Target, killer suppression protein from the Terrabacteria group: MELTFATARLQRLFESQRELCRIHGGRCAKKLMTRLADLVAAPTLDEFRRLPGRCHELDGNRRGQLALDVEGGRRLIFSPNGSNIRRADGGLDWALVESVCVLEVVDYHD

Starting nanobody, numbered sequentially along the chain: QVQLVESGGGLVQPGRSLRLSCAASGYTGNFIIMAWYRQAPGKQRELVASILFNYYTIYADSVKGRFTISRDNGKNTVYLQMNSLKPEDTAVYYCNVLGGNYWGQGTQVTVSS

Structure prediction before any mutation:
């Protein structure tokens, strides 16, 4: 599916293998790129759901965002792009999500 | 308007090599991901290889070790080096840029003795 980044700075980070490794370490950087590649290869979030990483919707102050496990408690946070991606009950229809926006990498140890 | 033009297909014998290229035009930035797909007659289109940015590559299991995807740094041109070709590699090969869901018209690869 289509992949966008919330900021140009975040996109430039992922564009530089050196910087991604410097900030996150080599093991986490590789896993981040594997997760991005899996997102891109899947036609929708519904197909992506079956892959490793326990992708799930967040609640609370991150409602409308999704999390994907990466490495050592770190997670990739993203949101669905587009309109008309809701079911009649208002829930997210994963089969209609064909584009996602990468928001940040967070450490989930708190 | 983004346009994708594939080239380098042809008829070759098993065990031979081909190199595909795809040039993207009508886009001033760099695509995050460029990819090669293929579709054999009567089958669904399948991913062959993708390259994220200029450095991170992914291959279908059926082509690992035989095919190499590469991209010119700072350009929207992607290549597929196909070595040790087999009859099951026969398909129309499509270039794709996933950031905008753009497809080329395809180039035919036929592997037959």
């Amino acid at each position: 599916m289509e992949l966008t980044f919330a900021t140009a700075r975040l996109q430039r980070l992922f564009e530089s293998q050196r910087e991604l490794c410097r900030i996150h370490g080599g093991r986490c950087a590789k896993k981040l790129m594997t997760r991005l590649a899996d997102l891109v290869a899947a036609p929708t979030l519904d197909e992506f759901r079956r892959l490793p990483g326990r992708c799930h919707e967040l609640d609370g102050n991150r409602r409308g965002q999704l999390a994907l496990d990466v490495e050592g408690g770190r997670r990739l946070i993203f949101s669905p792009n587009g309109s008309n991606i809701r079911r009649a009950d208002g829930g997210l229809d994963w089969a209609l999500v064909e584009s996602v926006c990468v928001l940040e990498v967070v450490d989930y140890h708190d | 308007q983004v346009q994708l033009v594939e080239s380098g297909g042809g008829l070759v014998q098993p065990g031979r090599s081909l190199r595909l290229s795809c040039a993207a035009s009508g886009y001033t930035g760099n695509f995050i991901i460029m990819a090669w797909y293929r579709q054999a007659p009567g089958k669904q289109r399948e991913l062959v290889a993708s390259i994220l940015f200029n450095y991170y590559t992914i291959y279908a299991d059926s082509v690992k070790g035989r095919f190499t995807i590469s991209r010119d740094n700072g350009k929207n041109t992607v290549y597929l080096q196909m070595n040790s070709l087999k009859p099951e590699d026969t398909a129309v090969y499509y270039c794709n840029v996933l950031g905008g869901n753009y497809w080329g018209q395809g180039t035919q690869v036929t592997v037959s003795s």

All structures and effects on binding described here are computed predictions, not measurements.

## Step 1: L52W and I58V

These two changes in the nanobody's CDR2 are predicted to diminish binding sharply. In the starting design, L52 rests against M33, L36 and A37 on a target helix, and I58 also touches A37. The variant has no reliable modelled placement on the target. Tryptophan may be too bulky for the space that leucine fills, although the shorter valine could also contribute. The starting design remains the baseline.

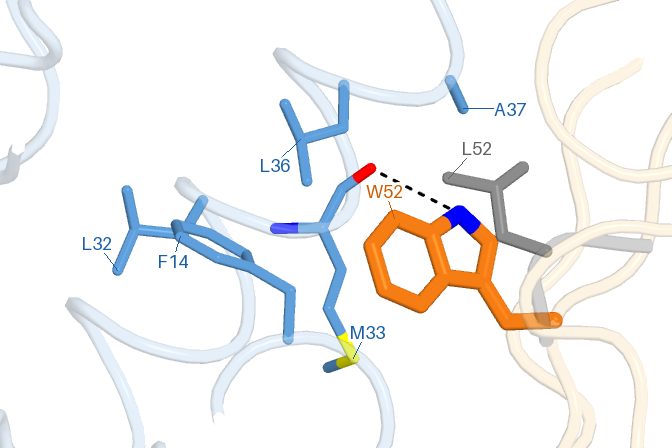
L52W near target M33, L36 and A37, with the old side chain in gray, the new one in orange and target residues in blue. The close-ups each come from a single predicted structure, whose polar contacts are dashed; some don't hold up in repeat predictions, and the text doesn't count them.

## Step 2: N30R, I58R and L98N

This combination scores above the baseline. R58 keeps the contact that isoleucine makes with target A37 and adds a salt bridge to neighboring D38. Arginine suits such a site because its long stem can lie on a nonpolar surface while its tip reaches an acid. Position 30 in CDR1 has no consistent contact before or after, and position 98 in CDR3 still only grazes target M1, E2 and V40. The salt bridge is a plausible source of the gain, though it is not tested alone. All three changes enter the baseline.

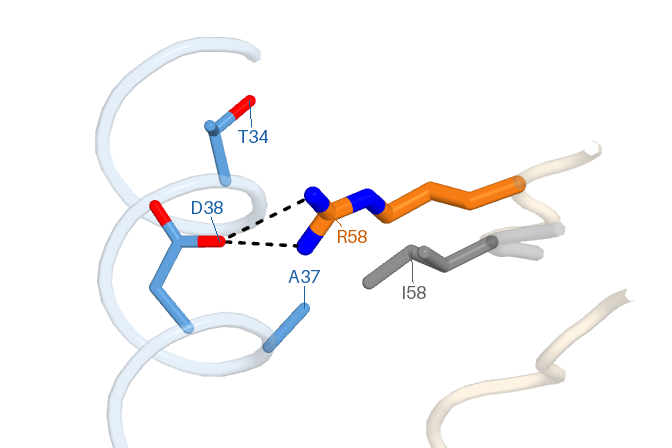
I58R beside target T34, A37 and D38.

## Step 3: Y55V and N98T

The predicted effect is strongly negative. In the baseline, Y55 of CDR2 hydrogen bonds to the backbone of target F14 and lies against E15, Q17 and M33. Valine has neither the reach nor a polar group to do the same, and the variant yields no dependable complex. Since N98 makes only glancing contact, losing the tyrosine is the likelier cause.

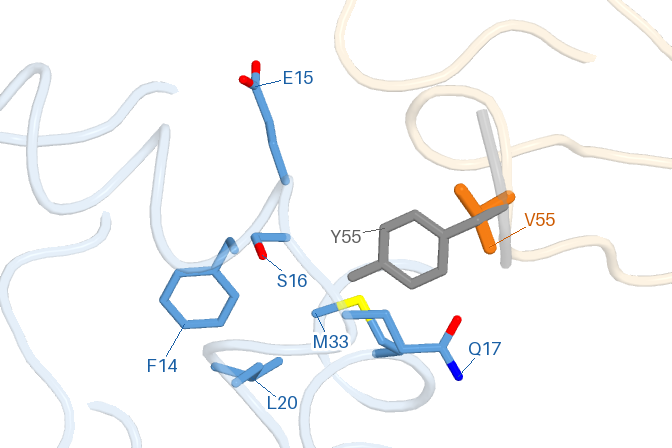
Y55V with target F14, E15, Q17 and M33.

## Step 4: I32L and Y56Q

The variant is predicted to bind much more weakly. Y56 in CDR2 covers target M33 and T34 and hydrogen bonds to T34, whereas Q56 merely brushes M33. In CDR1, I32 touches L3 and F5 on a target strand, while L32 touches F5 and M33. The nanobody shifts, breaking its contacts from L52 to L36, F53 to F5 and Y55 to the F14 backbone. Either the lost ring or the altered branching at 32 could unsettle these neighbors.

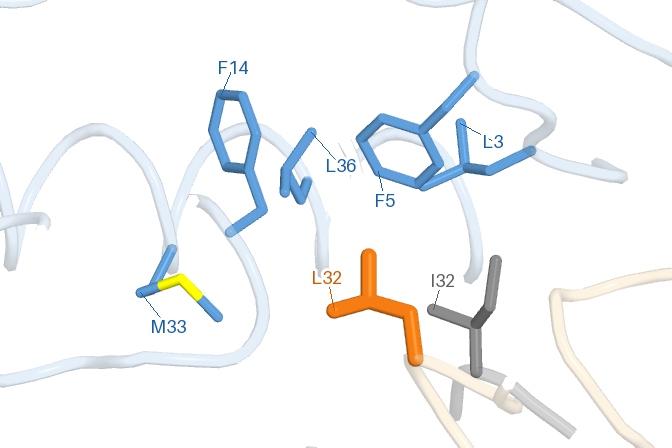
I32L among target L3, F5 and M33.

## Step 5: Y55H and N98Y

This pair scores far below the baseline, and no binding mode is modelled with confidence. Histidine is aromatic and can donate a hydrogen bond, but it is shorter than tyrosine and may not reach the backbone of target F14. Y98 also places a large ring where asparagine only skims the target, so the two effects cannot be separated.

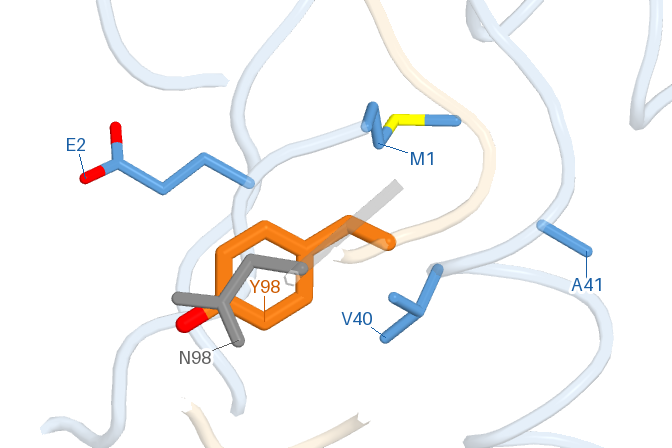
N98Y superimposed near target M1, E2 and V40.

## Step 6: Y55K and N98V

A large reduction in affinity is expected. The variant finds no convincing position on the target. Lysine might seem a good partner for target E15, but its flexible chain lacks the flat face that Y55 lays against E15, Q17 and M33. Positive charge appears to be a poor substitute for that fit, with the caveat that position 98 changes too.

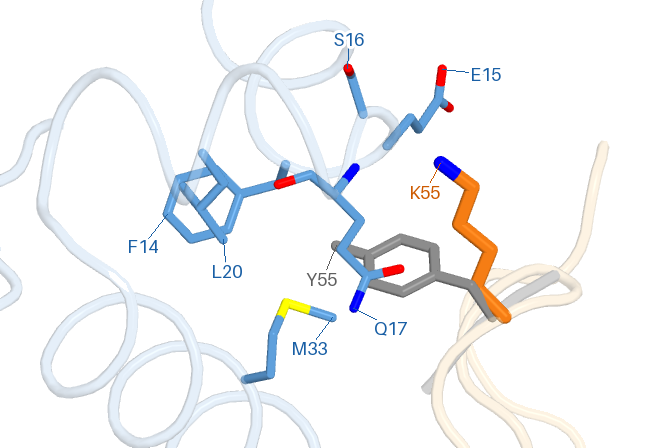
Y55K superimposed beside target E15, Q17 and M33.

## Step 7: Y56M and N98L

Together these changes are predicted to diminish binding greatly, leaving the complex without a trustworthy structure. N98L restores the leucine of the starting design, which makes only light contact there, so Y56M is the stronger suspect. Methionine is hydrophobic, but it probably covers target M33 and T34 less well than a rigid ring.

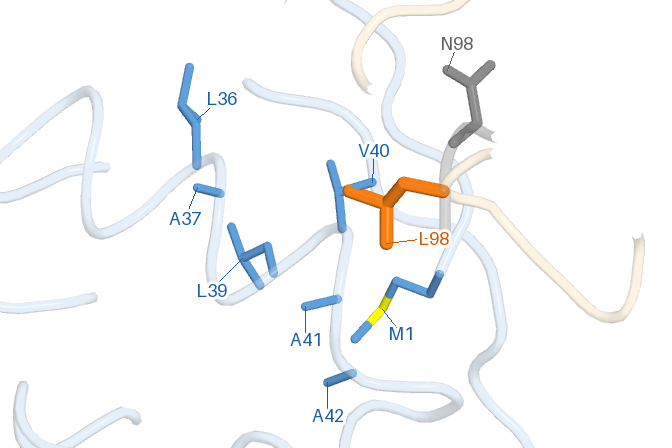
N98L superimposed near target M1, V40 and A41.

## Step 8: F53R, Y55H and R58Y

The predicted effect of these CDR2 changes is severely negative. In the baseline, F53 sits among target F5, F14, E15 and M33, a mostly nonpolar cluster where burying arginine would be costly. The variant also gives up Y55 and the salt bridge from R58 to target D38. No reliable complex emerges, and any of the three losses could be responsible.

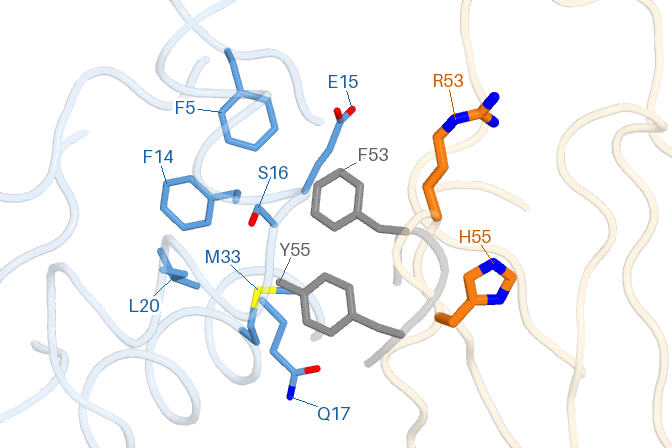
F53R and Y55H superimposed among target F5, F14, E15 and M33.

## Step 9: F53L, Y55N and G99R

This variant falls far below the baseline in score and has no well-defined placement. Leucine keeps position 53 nonpolar and asparagine keeps position 55 able to hydrogen bond, but both are smaller than the rings they replace around target F14 and M33. Size and shape may therefore matter as much as chemical class. R99 adds a further uncertainty, putting a long side chain where glycine lightly touches target M1 and V40.

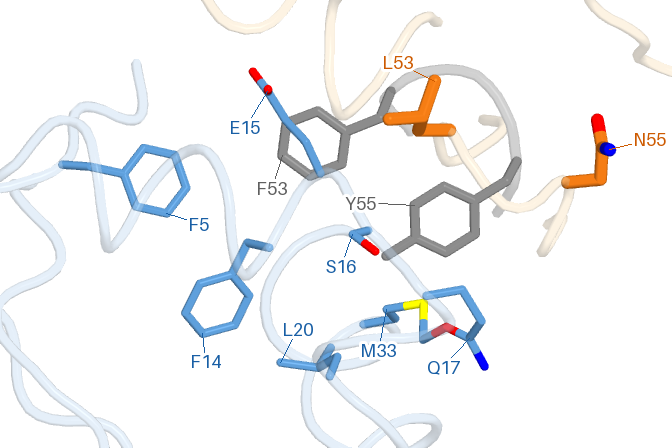
F53L and Y55N with target F5, F14, Q17 and M33.

## Step 10: Y55W and Y56D

Predicted binding is essentially unchanged. W55 keeps the hydrogen bond to the backbone of target F14, packs against Q17 and M33, and trades contact with E15 for L20. D56 still touches M33 but loses tyrosine's packing and hydrogen bond with T34.

Elsewhere, the nanobody's R30 gains a salt bridge to target E15, and R58 a hydrogen bond to T34. Contacts from I32 to F5, L52 to L36 and R58 to A37 disappear. Gains and losses seem to cancel, and the baseline is kept.

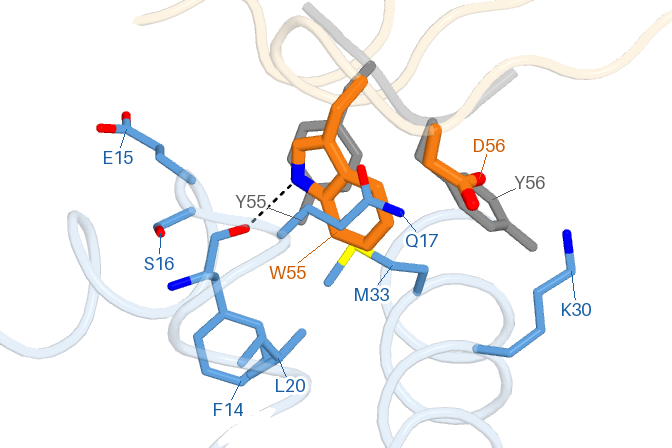
Y55W and Y56D beside target F14, Q17, L20 and M33.

## Step 11: I32T and L52R

The pair is expected to reduce affinity markedly. Both changes put polar groups against nonpolar target residues: L3 and F5 for position 32, and M33 and L36 for position 52. No credible complex is obtained. A buried charge at 52 is the more obvious liability, but the threonine's share is unknown.

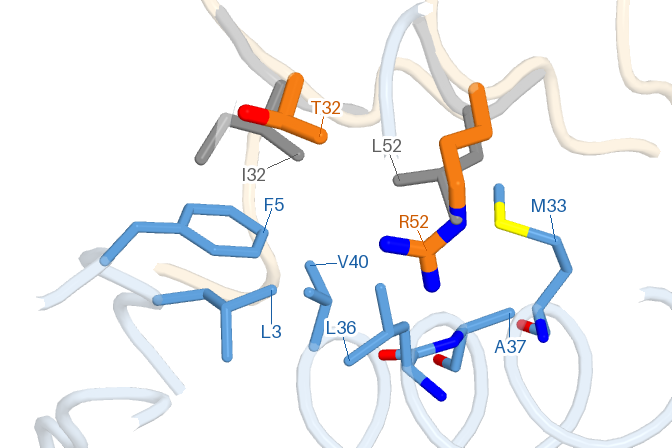
L52R and I32T superimposed near target L3, F5, M33 and L36.

## Step 12: Y55W and Y56F

This variant is predicted to bind more tightly. W55 hydrogen bonds to the backbone of both F14 and E15 on the target and packs against Q17, L20 and M33. F56 retains contact with M33 and T34 despite having no hydroxyl, and F53 gains contact with target Q11.

The variant differs from that of step 10 only at position 56, so with W55 present, phenylalanine is favored over aspartate. Covering the helix appears to matter more than hydrogen bonding to T34. W55 and F56 join the baseline.

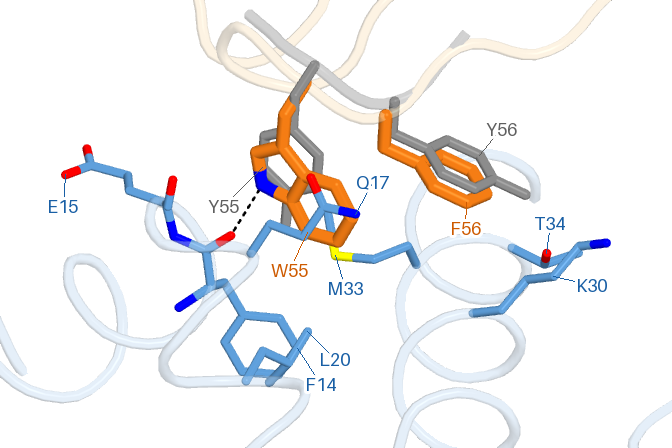
Y55W and Y56F against target F14, L20, M33 and T34.

## Step 13: F31I and I32S

These CDR1 changes are predicted to boost binding substantially. Position 31 makes no consistent target contact with either residue, and S32 keeps the contact with target L3 while giving up F5. The gains appear in CDR2: L52 reaches target A37, and F53 exchanges Q11 for the nonpolar L3 and L36.

A smaller residue at 32 may let F53 settle further into the hydrophobic cluster. F31I could also alter the loop's shape, so neither change can claim the credit alone. Both are carried into the baseline.

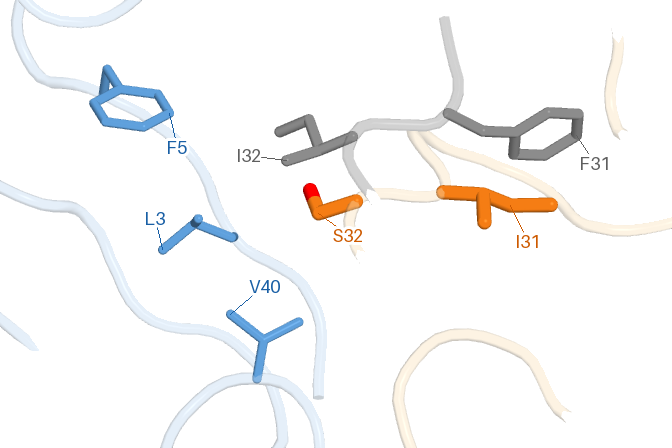
I32S and F31I near target L3, F5 and V40.

## Step 14: G29L, L52K and N98R

The result scores far below the baseline, with no dependable binding mode. K52 brings a charge to the nonpolar patch of target M33, L36 and A37, much as arginine does in step 11. The other changes could also interfere. G29 lies close to target E2, and N98 now forms a backbone-to-backbone hydrogen bond with target M1, which a change in loop shape might break.

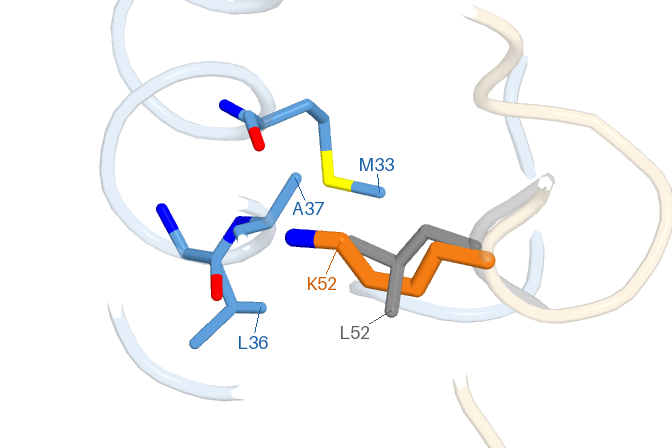
L52K superimposed beside target M33, L36 and A37.

## Step 15: R30N, I33L and F56D

Much weaker binding is predicted. N30 cannot maintain arginine's salt bridge to target E15. L33 in CDR1 keeps isoleucine's contacts with target A37 and V40 but loses A41. D56 hardly reaches T34, whereas F56 spans K30, M33, T34 and A37.

The nanobody moves, pulling its S32 away from target L3 and its F53 away from L3 and L36. The loss at 56 agrees with the comparison in step 12, though all three changes remove contacts.

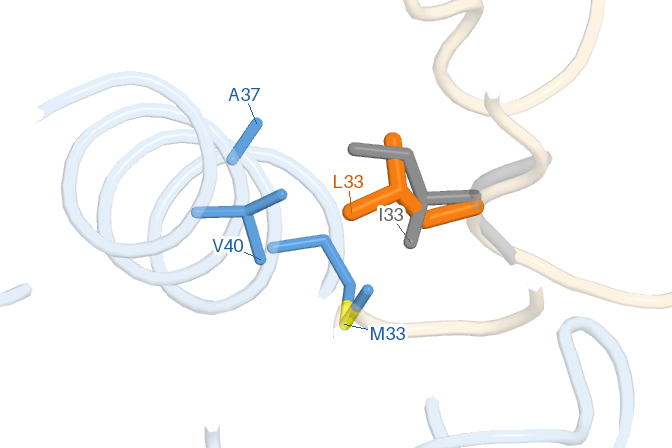
I33L superimposed near target M33, A37 and V40.

## Step 16: R30T and L52S

Here the predicted effect is heavily negative. T30 only brushes target E15, so the salt bridge is gone. S52 makes slight contact with M33 and A37 in place of leucine's packing against the target helix.

The nanobody settles differently: its I33 leaves target V40 for M33 and L36, S32 hydrogen bonds to the F14 backbone, and both S32 and F53 lose L3. The shift may partly fill the gap left by leucine, but the new contacts do not appear to compensate.

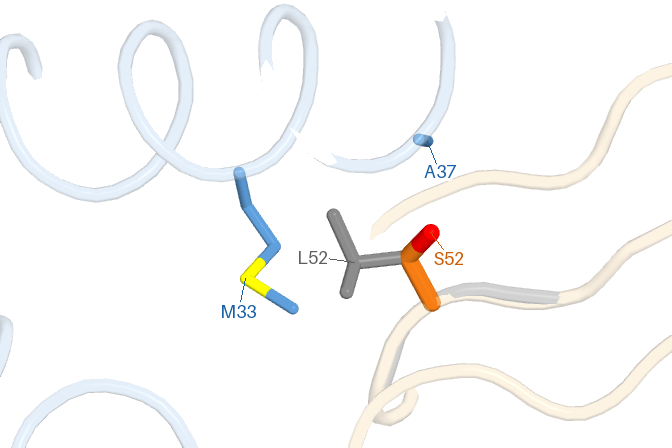
L52S superimposed beside target M33 and A37.

## Step 17: L52A, F53L and W55F

These changes are expected to reduce affinity drastically, and the complex is no longer modelled with confidence. All three keep their positions hydrophobic, but each shrinks a side chain that touches target M33. F55 also lacks a donor for the hydrogen bond to the F14 backbone. Hydrophobicity alone seems insufficient for this part of the interface.

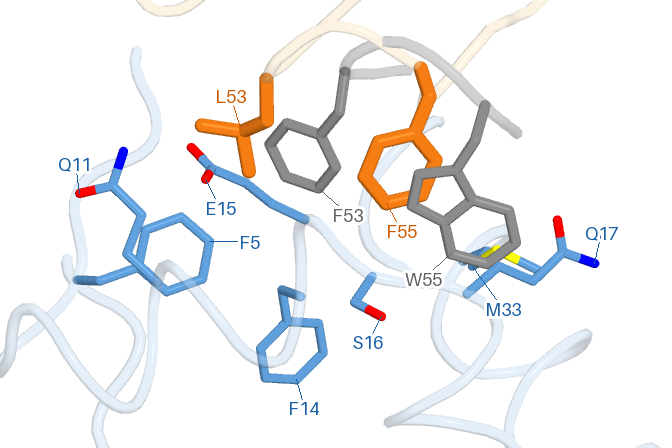
F53L and W55F among target F5, F14, Q17 and M33.

## Step 18: T28D, S32T and F53M

The variant scores well below the baseline, by a wide margin. M53 retains target F5, F14, E15 and M33 but misses L3 and L36, the two contacts phenylalanine gains in step 13. T32 only grazes target L3 and Q11, and D28 loses threonine's faint contact with E2, a like-charged residue.

The nanobody's I33 and F56 both lose target A37, although R58 gains it, and the backbone hydrogen bond from N98 to M1 breaks. Poorer filling around positions 32 and 53 is a reasonable explanation.

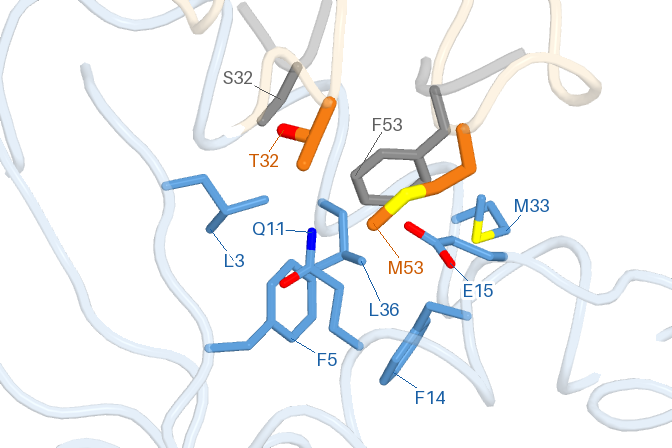
F53M and S32T near target L3, F5, F14 and L36.

## Step 19: S32W and F53D

This pair is predicted to diminish binding steeply. D53 abandons the hydrophobic cluster and only skims target E15, another acid. W32 takes over some of phenylalanine's partners, touching L3, F5, E15 and L36, but the nanobody shifts.

New hydrogen bonds run from its R58, N98 and G99 to the target backbone at T34, L3 and E2, respectively. Meanwhile, I33 loses target A37, L52 loses L36, and W55 loses its bond to F14. A ring supplied from CDR1 apparently cannot replace the one at 53.

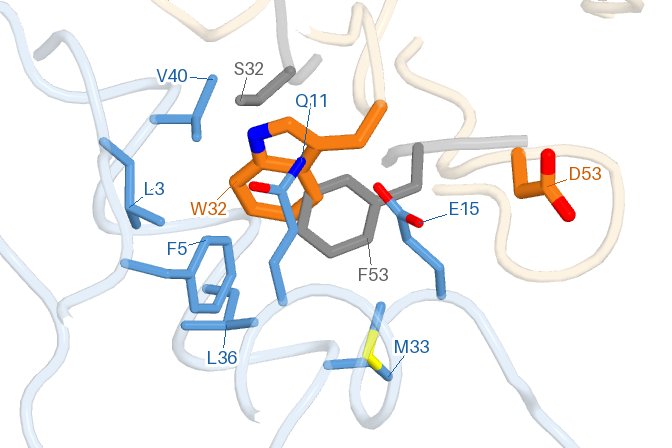
F53D and S32W among target L3, F5, E15 and L36.

## The resulting design

The best design is the baseline from step 13, which is predicted to bind far more tightly than the starting nanobody and has a confidently modelled interface. It carries N30R, F31I, I32S, Y55W, Y56F, I58R and L98N.

Final nanobody: QVQLVESGGGLVQPGRSLRLSCAASGYTGRISIMAWYRQAPGKQRELVASILFNWFTRYADSVKGRFTISRDNGKNTVYLQMNSLKPEDTAVYYCNVNGGNYWGQGTQVTVSS

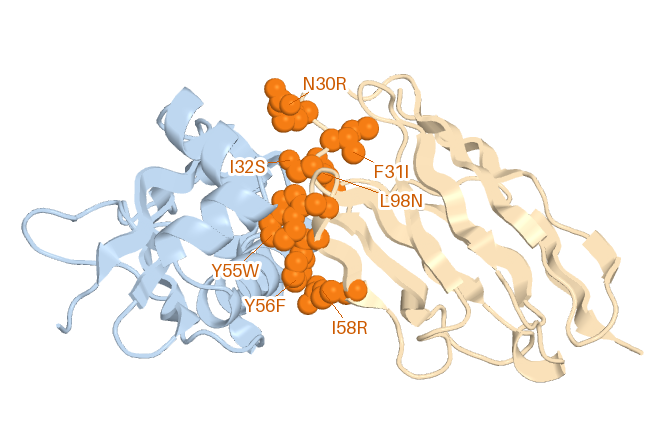
The whole final complex, with the target in pale blue, the nanobody in pale orange and side chains that differ from the start as orange spheres.

## What this target wants from a binder

The predictions favor a closely fitted hydrophobic CDR2 centered on target M33. Leucine at 52 lies against M33, L36 and A37, and phenylalanine at 53 fills the cluster bounded by L3, F5, F14 and L36. Position 55 favors a large ring that can donate a hydrogen bond to the F14 backbone, either tryptophan or tyrosine. The best combination pairs W55 with phenylalanine at 56, which covers the helix from K30 to A37.

Around this core, the favored design has a small serine at 32, next to I31, and an isoleucine at 33 against target A37, V40 and A41. Arginines at 30 and 58 pair with target E15 and D38. Near the start of the target chain, the nanobody's Y27 hydrogen bonds to E2, and the backbone of N98 to that of M1.

The predictions argue against charge or a large size change at 52, replacing the ring at 53, smaller or nonaromatic residues at 55, and losing the ring at 56. Because every step combines changes, these preferences are inferred from recurring patterns and are less certain for any single position.